The target is a tetratricopeptide repeat protein from an uncultured Methanobrevibacter species.

Target sequence: MTTDNHLNSFAELDCETTENHSKTAEELLNVENLDFDNTRYLAEILFKLKRYDESIKQLKRALSLSHDDELLTLIGITYFKMGEYETAISIDSRNLNFYLEYISAYDRRGS

Starting nanobody, numbered sequentially along its chain: DVQLQASGGGSVQAGGSLRLSCVASQNLFRGYGLGWYRQVPGSQRERVALIYSFTEDYAGSVEGRFTISRDNAKNSIYLQMNNLKPEDSAVYYCRALRSGEYWGQGTQVTVSS

The two are predicted to dock like this:
Amino acid sequence: MTTDNHLNSFAELDCETTENHSKTAEELLNVENLDFDNTRYLAEILFKLKRYDESIKQLKRALSLSHDDELLTLIGITYFKMGEYETAISIDSRNLNFYLEYISAYDRRGS
Amino acid sequence: DVQLQASGGGSVQAGGSLRLSCVASQNLFRGYGLGWYRQVPGSQRERVALIYSFTEDYAGSVEGRFTISRDNAKNSIYLQMNNLKPEDSAVYYCRALRSGEYWGQGTQVTVSS
């Protein structure tokens, strides 16, 4: 869908951004053997589309291409967004303090 | 070592808006959790908003009213606060977290009814 130069409202920008993200995700998902940077970018796009399970798949793929503690933290955050709290807590201890602060409003198991 | 400087606090009437800014002494693009916290006298600091890479999270009491954002070119994070309530009155602090933690000096927000 082509948008005019005058479409600057927040609602129109949000709709256009979502459509652009969906189009970008489709294009990148069709590319075989994406490199590290594009795999990480695909994960970001999927996260913004709230396609969290697909985003985690791409974050794990990016991690297999090159180790990066940011990716581990993002995987943990994404599991938290999905309500997978025990899985999120199990993520690499190197970023644990930050991640625990992010999710530590509660231990979800502690009843 | 990271130095943070928060600004933009002030007094507003309920329903008003403020934008807080926090400038870092170095690039915080990768690897840092960045956030805003607030504290009223006699209470512990509470998390208001957190940003990490492309993710954001908000305390329930501010969700829908506050927006955290960042500008990597200016080494800055922001907190846009809309529809302010007297309960939002506090000293606001910015924070950067990675393998250690760094705090900015606070900026006072006062919301009168």

All structures and effects described here come from computer prediction, and none has been measured.

The first variant puts arginine in place of the nanobody's Ser53 in CDR2 and histidine in place of Arg95 in CDR3. Predicted binding is reduced. Arg53 trades serine's hydrogen bond to the target's Glu70 for a salt bridge, but lies near the target's similarly charged Arg40. His95 loses the salt bridge to the target's Glu101, and the nanobody shifts. Either substitution could be responsible, and the starting design remains the incumbent.

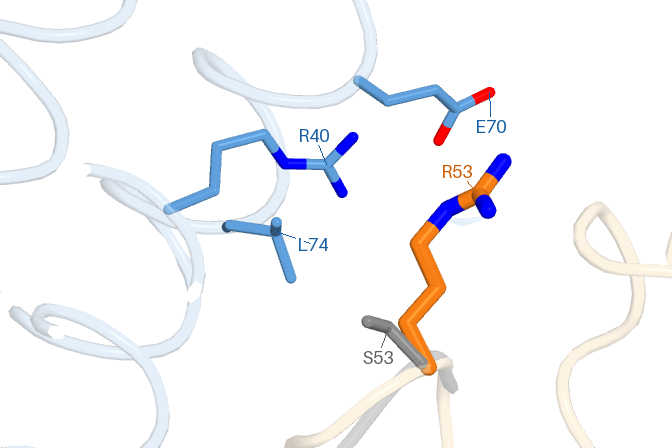
Arginine in place of Ser53 beside the target's Arg40, Glu70 and Leu74, with the old side chain gray, the new one orange and target residues blue. Each close-up shows one of several predicted models, with close polar atoms joined by dashes; only those that persist from model to model count as bonds in the text.

Aspartate in place of Arg30 in CDR1, histidine in place of Phe54 in CDR2 and glycine in place of Arg95 sharply reduce predicted binding. No reliable binding arrangement emerges, so only the old contacts offer clues. Arg30 pairs with the target's Asp68 and Glu70, which would probably repel aspartate. Phe54 rests against the target's Glu44, Phe47 and Leu74, a largely greasy setting for polar histidine, and glycine cannot replace Arg95's salt bridge.

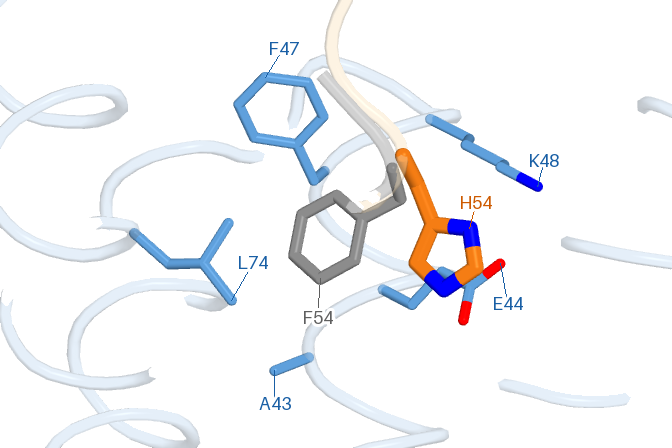
Histidine in place of Phe54, overlaid on the incumbent's pose, with the target's Glu44, Phe47 and Leu74.

With methionine in place of Leu50 and aspartate in place of Thr55 in CDR2, plus valine in place of Leu97 in CDR3, predicted binding is reduced. Val97 still meets the target's Phe98, but Met50 gives up leucine's packing on Phe98 and Tyr102. Asp55 leaves the target's Phe47 and Ile77 to form salt bridges with Lys81 and Arg109. As the nanobody moves, its Tyr52 loses the target's Glu70, Thr73 and Leu74. The new charge pairs apparently do not compensate for the disturbed packing.

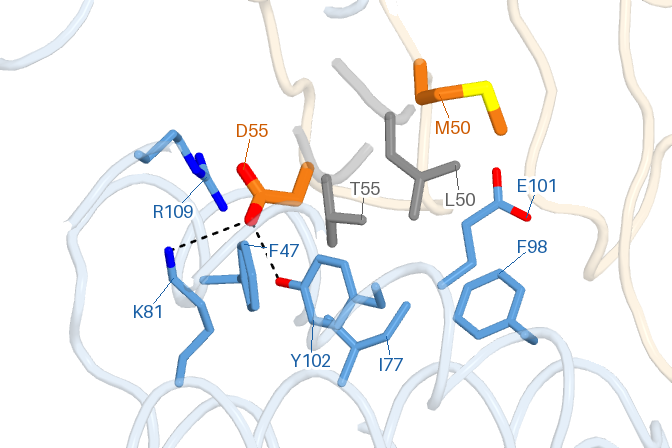
Aspartate in place of Thr55 and methionine in place of Leu50, with the target's Phe47, Ile77, Lys81, Phe98, Tyr102 and Arg109.

Next come phenylalanine in place of Tyr52 and alanine in place of Thr55, both in CDR2. Predicted binding is improved, and this variant becomes the incumbent. Phe52 keeps tyrosine's contacts with the target's Glu70, Thr73, Leu74, Ile77 and Phe98, while Ala55 still touches Phe47 and Ile77. The nanobody's Ser53 even loses its hydrogen bond, so the contacts alone do not explain the gain. Each substitution removes a hydroxyl group, which may be costly to bury on this mostly nonpolar surface.

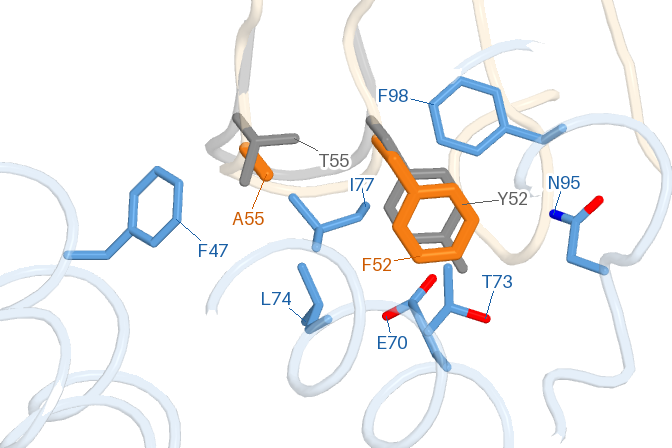
Phenylalanine in place of Tyr52 and alanine in place of Thr55, with the target's Phe47, Glu70, Thr73, Leu74, Ile77 and Phe98.

A variant with histidine in place of Tyr32 in CDR1, methionine in place of Ala55 and threonine in place of Arg98 in CDR3 has reduced predicted binding. His32 only grazes the target's Asn95, and Met55 adds contact with the target's Leu74. Meanwhile, the backbone hydrogen bonds from nanobody positions 98 and 99 to the target's Asn97 disappear. That loss or crowding by methionine might account for the decline.

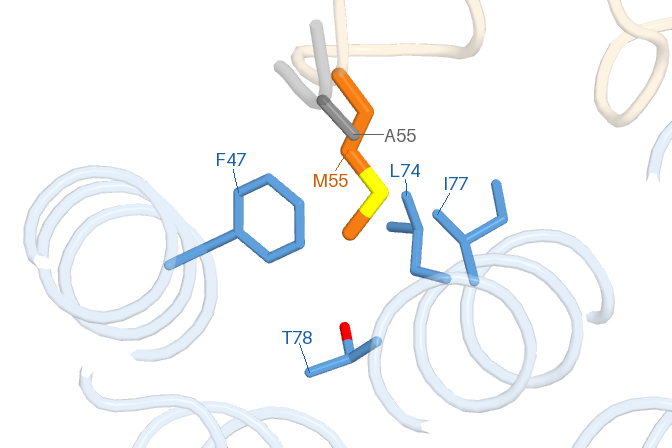
Methionine in place of Ala55, with the target's Phe47, Leu74, Ile77 and Thr78.

Asparagine in place of Phe52, on its own, greatly reduces predicted binding and leaves the nanobody's placement uncertain. The phenyl ring spans the target's Glu70, Thr73, Leu74, Ile77 and Phe98. A short polar amide probably cannot cover that surface, which marks position 52 as a likely anchor.

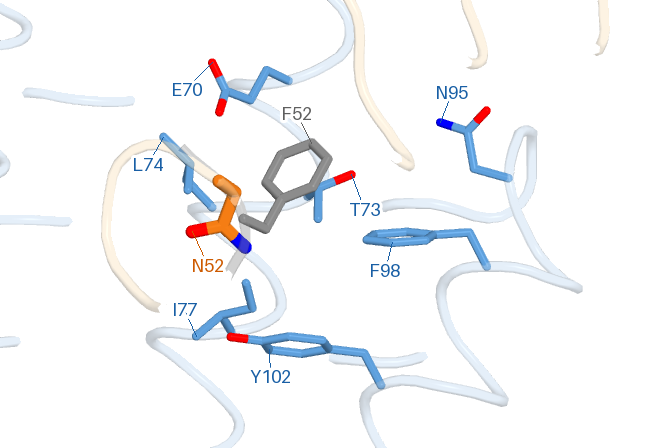
Asparagine in place of Phe52, with the target's Glu70, Thr73, Leu74, Ile77 and Phe98.

Predicted binding is reduced by tyrosine in place of Phe52, alanine in place of Asp57 in CDR2 and asparagine in place of Arg98. Ala57 cannot keep aspartate's salt bridges to the target's Lys81 and Arg109, or its hydrogen bond to Tyr102. In the shifted complex, Tyr52 exchanges the target's Phe98 for Asn95 and Tyr99, while Asn98 hydrogen-bonds to that same Asn95. The nanobody's Arg95 also loses its salt bridge, so weaker charge pairing is a plausible cause.

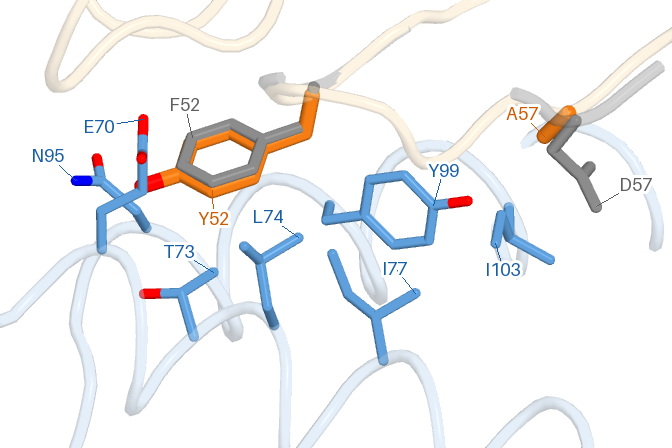
Tyrosine in place of Phe52 and alanine in place of Asp57, with the target's Leu74, Ile77, Asn95, Tyr99 and Ile103.

The next variant has isoleucine in place of Gly33 in CDR1. Predicted binding is improved, making it the incumbent. Glycine hardly reaches the target's Phe98, whereas isoleucine lies against Ile77, Asn95 and Phe98. Its branched hydrocarbon seems to fill a vacant space. Neighbouring contacts adjust: the nanobody's Phe54 gains the target's Ala43 and Leu59, while Leu50, Phe52 and Ala55 give up some packing.

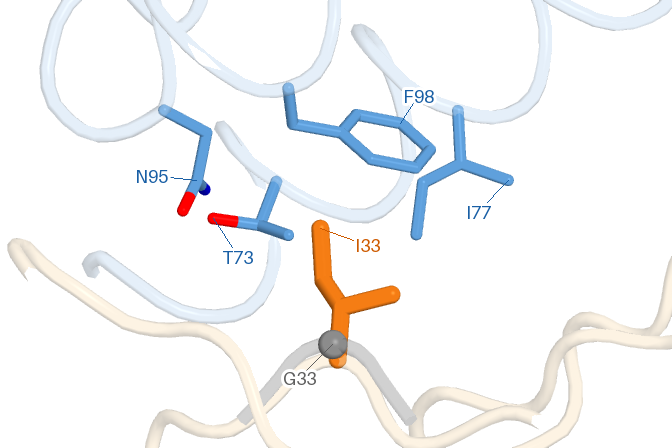
Isoleucine in place of Gly33, with the target's Thr73, Ile77, Asn95 and Phe98.

Tyrosine in place of Phe29 in CDR1, together with aspartate in place of both Ser99 and Glu101 in CDR3, improves predicted binding. All three pass into the new incumbent, though their contacts offer little explanation. Tyr29 has no lasting contact, Asp99 merely brushes the target's Arg94, and Asp101 remains near the target's negatively charged Glu101. Elsewhere, the nanobody's framework Arg47 gains packing on the target's Phe80, and its Glu56 loses a backbone hydrogen bond to the target's Lys81.

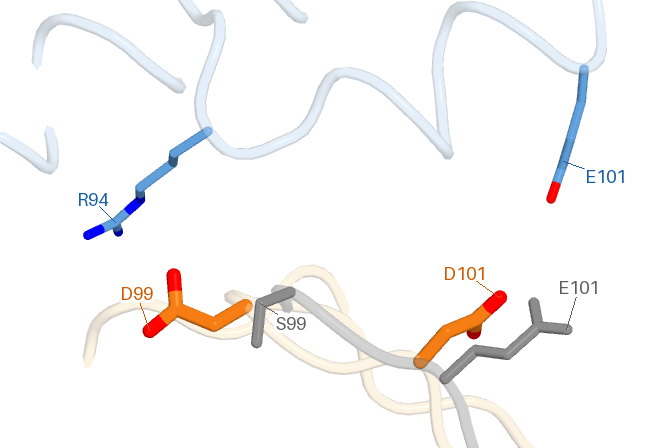
Aspartate in place of the nanobody's Ser99 and Glu101, with the target's Arg94 and Glu101.

When threonine goes in place of Ile33, leucine in place of Phe52 and methionine in place of Ser53, predicted binding is greatly reduced. The complex cannot be modelled with confidence. Ile33 and Phe52 jointly cover the target's Thr73 and Ile77, and smaller side chains may leave gaps there. Methionine also lacks the hydroxyl with which Ser53, in the incumbent, again hydrogen-bonds to the target's Glu70.

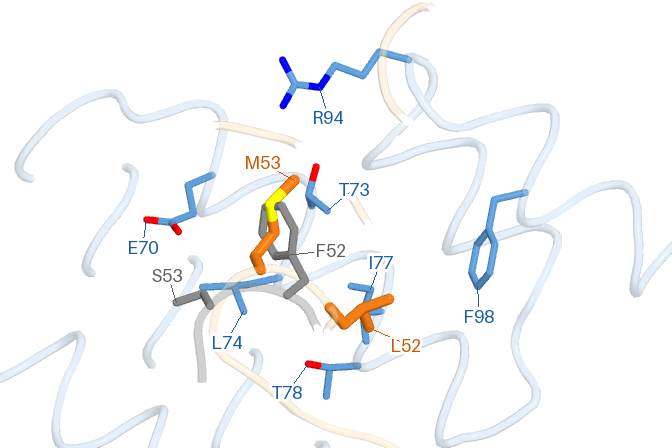
Leucine in place of Phe52 and methionine in place of Ser53, overlaid on the incumbent's pose, with the target's Glu70, Thr73, Leu74 and Ile77.

Serine in place of Arg95 reduces predicted binding. Arginine forms a salt bridge with the target's Glu101, while the short, neutral serine makes no consistent contact. As this is the only substitution, it supports the value of a long, positive side chain here, and fits the earlier results with histidine and glycine.

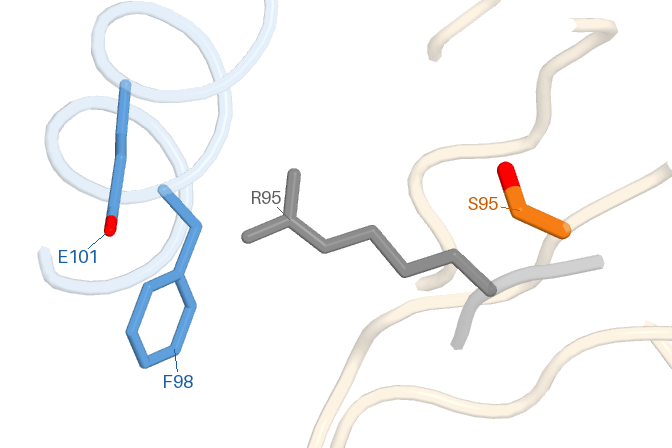
Serine in place of Arg95, with the target's Phe98 and Glu101.

Glutamine in place of Gly31 in CDR1 and glutamate in place of Asp99 leave predicted binding essentially unchanged. Both positions only skim the target's Arg94 before and after, and Glu99 also brushes the target's Asn95. These peripheral sites appear to tolerate longer polar side chains without benefiting, and the incumbent stays.

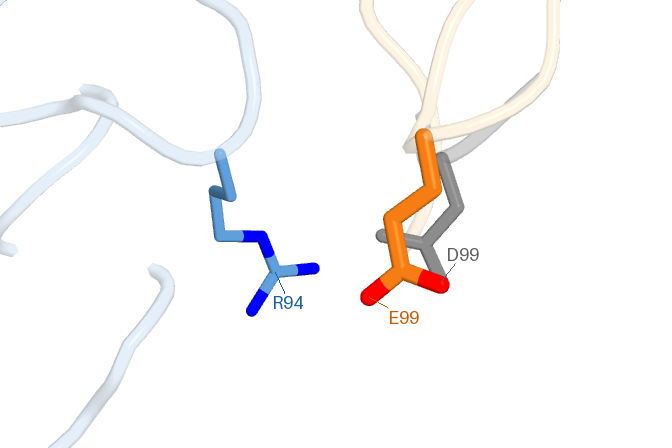
Glutamate in place of Asp99, with the target's Arg94.

Proline in place of Leu50, tyrosine in place of Glu56 and asparagine in place of Asp57, all in CDR2, bring a steep reduction in predicted binding. No dependable pose is found. Leu50 normally sits against the target's Phe80 and Phe98, and proline could both remove that packing and distort the backbone. Asparagine lacks the charge that pairs Asp57 with the target's Lys81. Glu56 has only marginal contacts, so tyrosine's part is unclear.

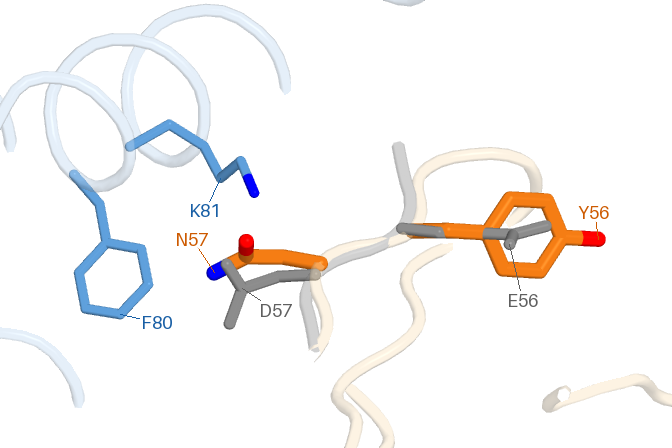
Asparagine in place of Asp57 and tyrosine in place of Glu56, overlaid on the incumbent's pose, with the target's Phe80 and Lys81.

For leucine in place of Ile33 combined with glutamate in place of Ala55, predicted binding is strongly reduced and the docking is uncertain. Leucine branches farther from the backbone and may fit less well among the target's Thr73, Ile77, Asn95 and Phe98. Glutamate would bring bulk and charge to alanine's contact with the target's Phe47. The two effects cannot be separated.

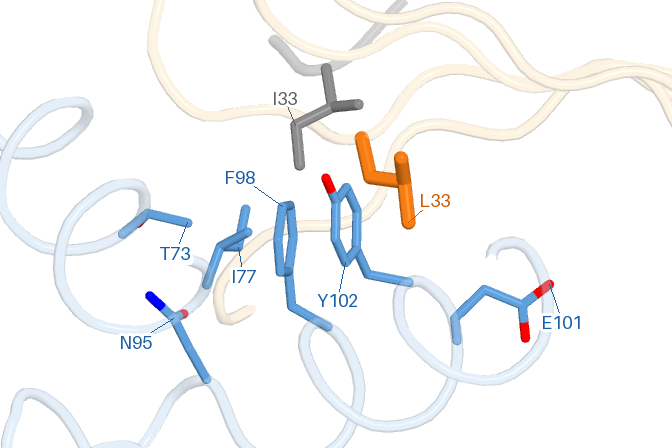
Leucine in place of Ile33, with the target's Thr73, Ile77, Asn95 and Phe98.

Isoleucine in place of Leu28 in CDR1 and tyrosine in place of Phe52 greatly reduce predicted binding, with no trustworthy structure to inspect. Leu28 has no persistent target contact, whereas Phe52 lies on the target's Glu70, Thr73, Leu74 and Ile77. The added hydroxyl is therefore the likelier cause, although an effect of Ile28 on loop shape remains possible.

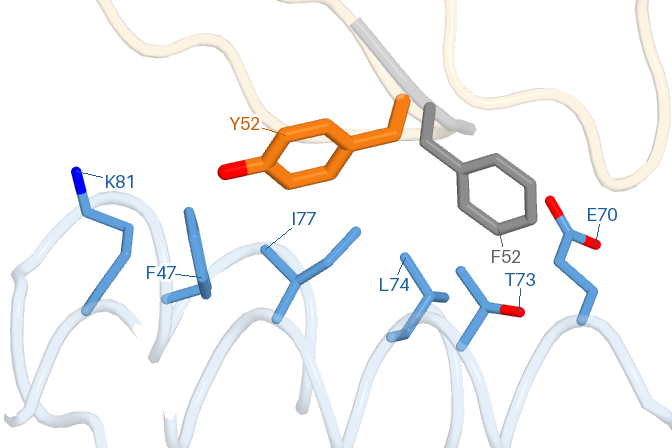
Tyrosine in place of Phe52, with the target's Glu70, Thr73, Leu74 and Ile77.

Another variant places methionine in place of Arg30, threonine in place of Gly31 and lysine in place of Asp99. Predicted binding is sharply reduced. None of the new residues holds on to the target, and the salt bridges from Arg30 to the target's Asp68 and Glu70 vanish. The nanobody shifts, its Phe52 leaving the target's Glu70 and Thr73 and meeting Phe80. This suggests that Arg30 helps position the interface, though Lys99 might also be repelled by the target's Arg94.

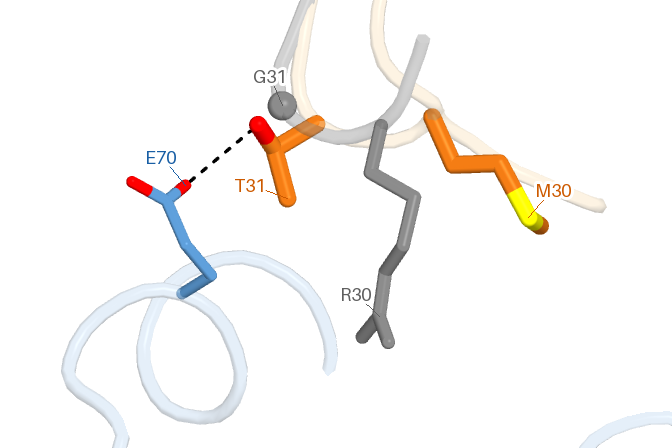
Methionine in place of Arg30 and threonine in place of Gly31, with the incumbent overlaid on the variant's pose beside the target's Glu70.

With phenylalanine in place of Tyr29, tyrosine in place of Phe52 and arginine in place of Leu97, predicted binding is much reduced. Phe29 grazes the target's Glu70, Tyr52 keeps phenylalanine's partners, and Arg97 lies against the target's Asn97 and Phe98. The losses occur elsewhere: the nanobody's Ile33, Arg47 and Ser53 lose their contact with the target's Ile77, packing on Phe80 and hydrogen bond to Glu70, respectively. Extra polar groups may unsettle the fit, but no single substitution can be blamed.

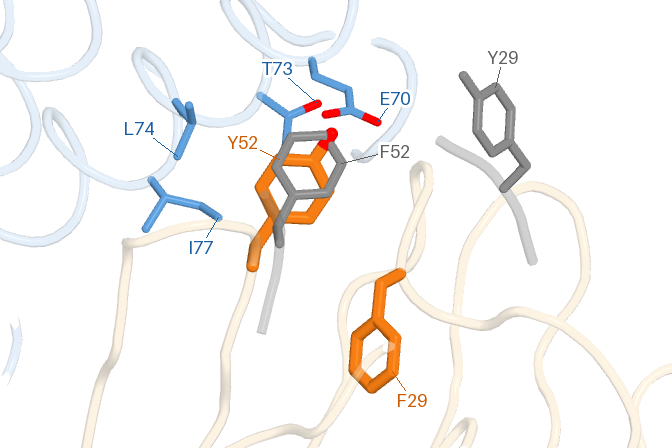
Tyrosine in place of Phe52 and phenylalanine in place of Tyr29, with the target's Glu70, Thr73, Leu74 and Ile77.

The best design overall carries Tyr29, Ile33, Phe52, Ala55, Asp99 and Asp101. Its interface is confidently modelled, and its predicted binding is greatly improved over the start.

Final nanobody: DVQLQASGGGSVQAGGSLRLSCVASQNLYRGYILGWYRQVPGSQRERVALIFSFAEDYAGSVEGRFTISRDNAKNSIYLQMNNLKPEDSAVYYCRALRDGDYWGQGTQVTVSS

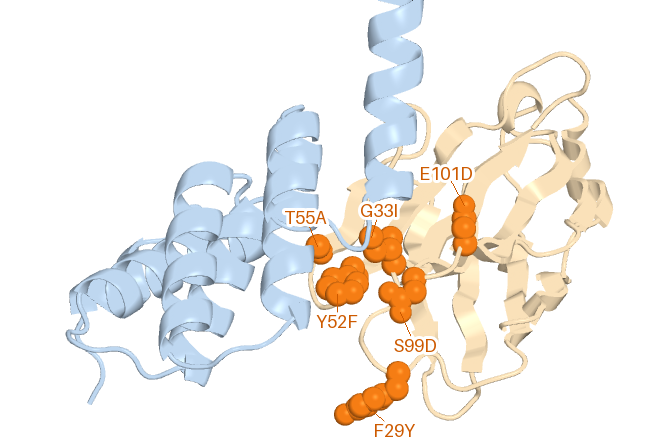
The whole final complex, with the target pale blue, the nanobody pale orange and side chains that differ from the start as orange spheres.

For this target, the predictions favor close nonpolar packing on its helices. The clearest evidence supports the nanobody's Phe52 over the target's Thr73, Leu74 and Ile77, and its Ile33 against Ile77 and Phe98. The nanobody's Phe54 and small Ala55 cover the target's Phe47, while its Leu50 and Leu97 meet Phe98.

Around this core, the predictions favor complementary charges: the nanobody's Arg95 with the target's Glu101 and, on less direct evidence, its Arg30 with Asp68 and Glu70 and its Asp57 with Lys81. They argue against removing those charges or putting a small polar residue at nanobody position 52. Tyrosine at 52 and bulky or acidic residues at 55 also look best avoided, although these appear only alongside other substitutions.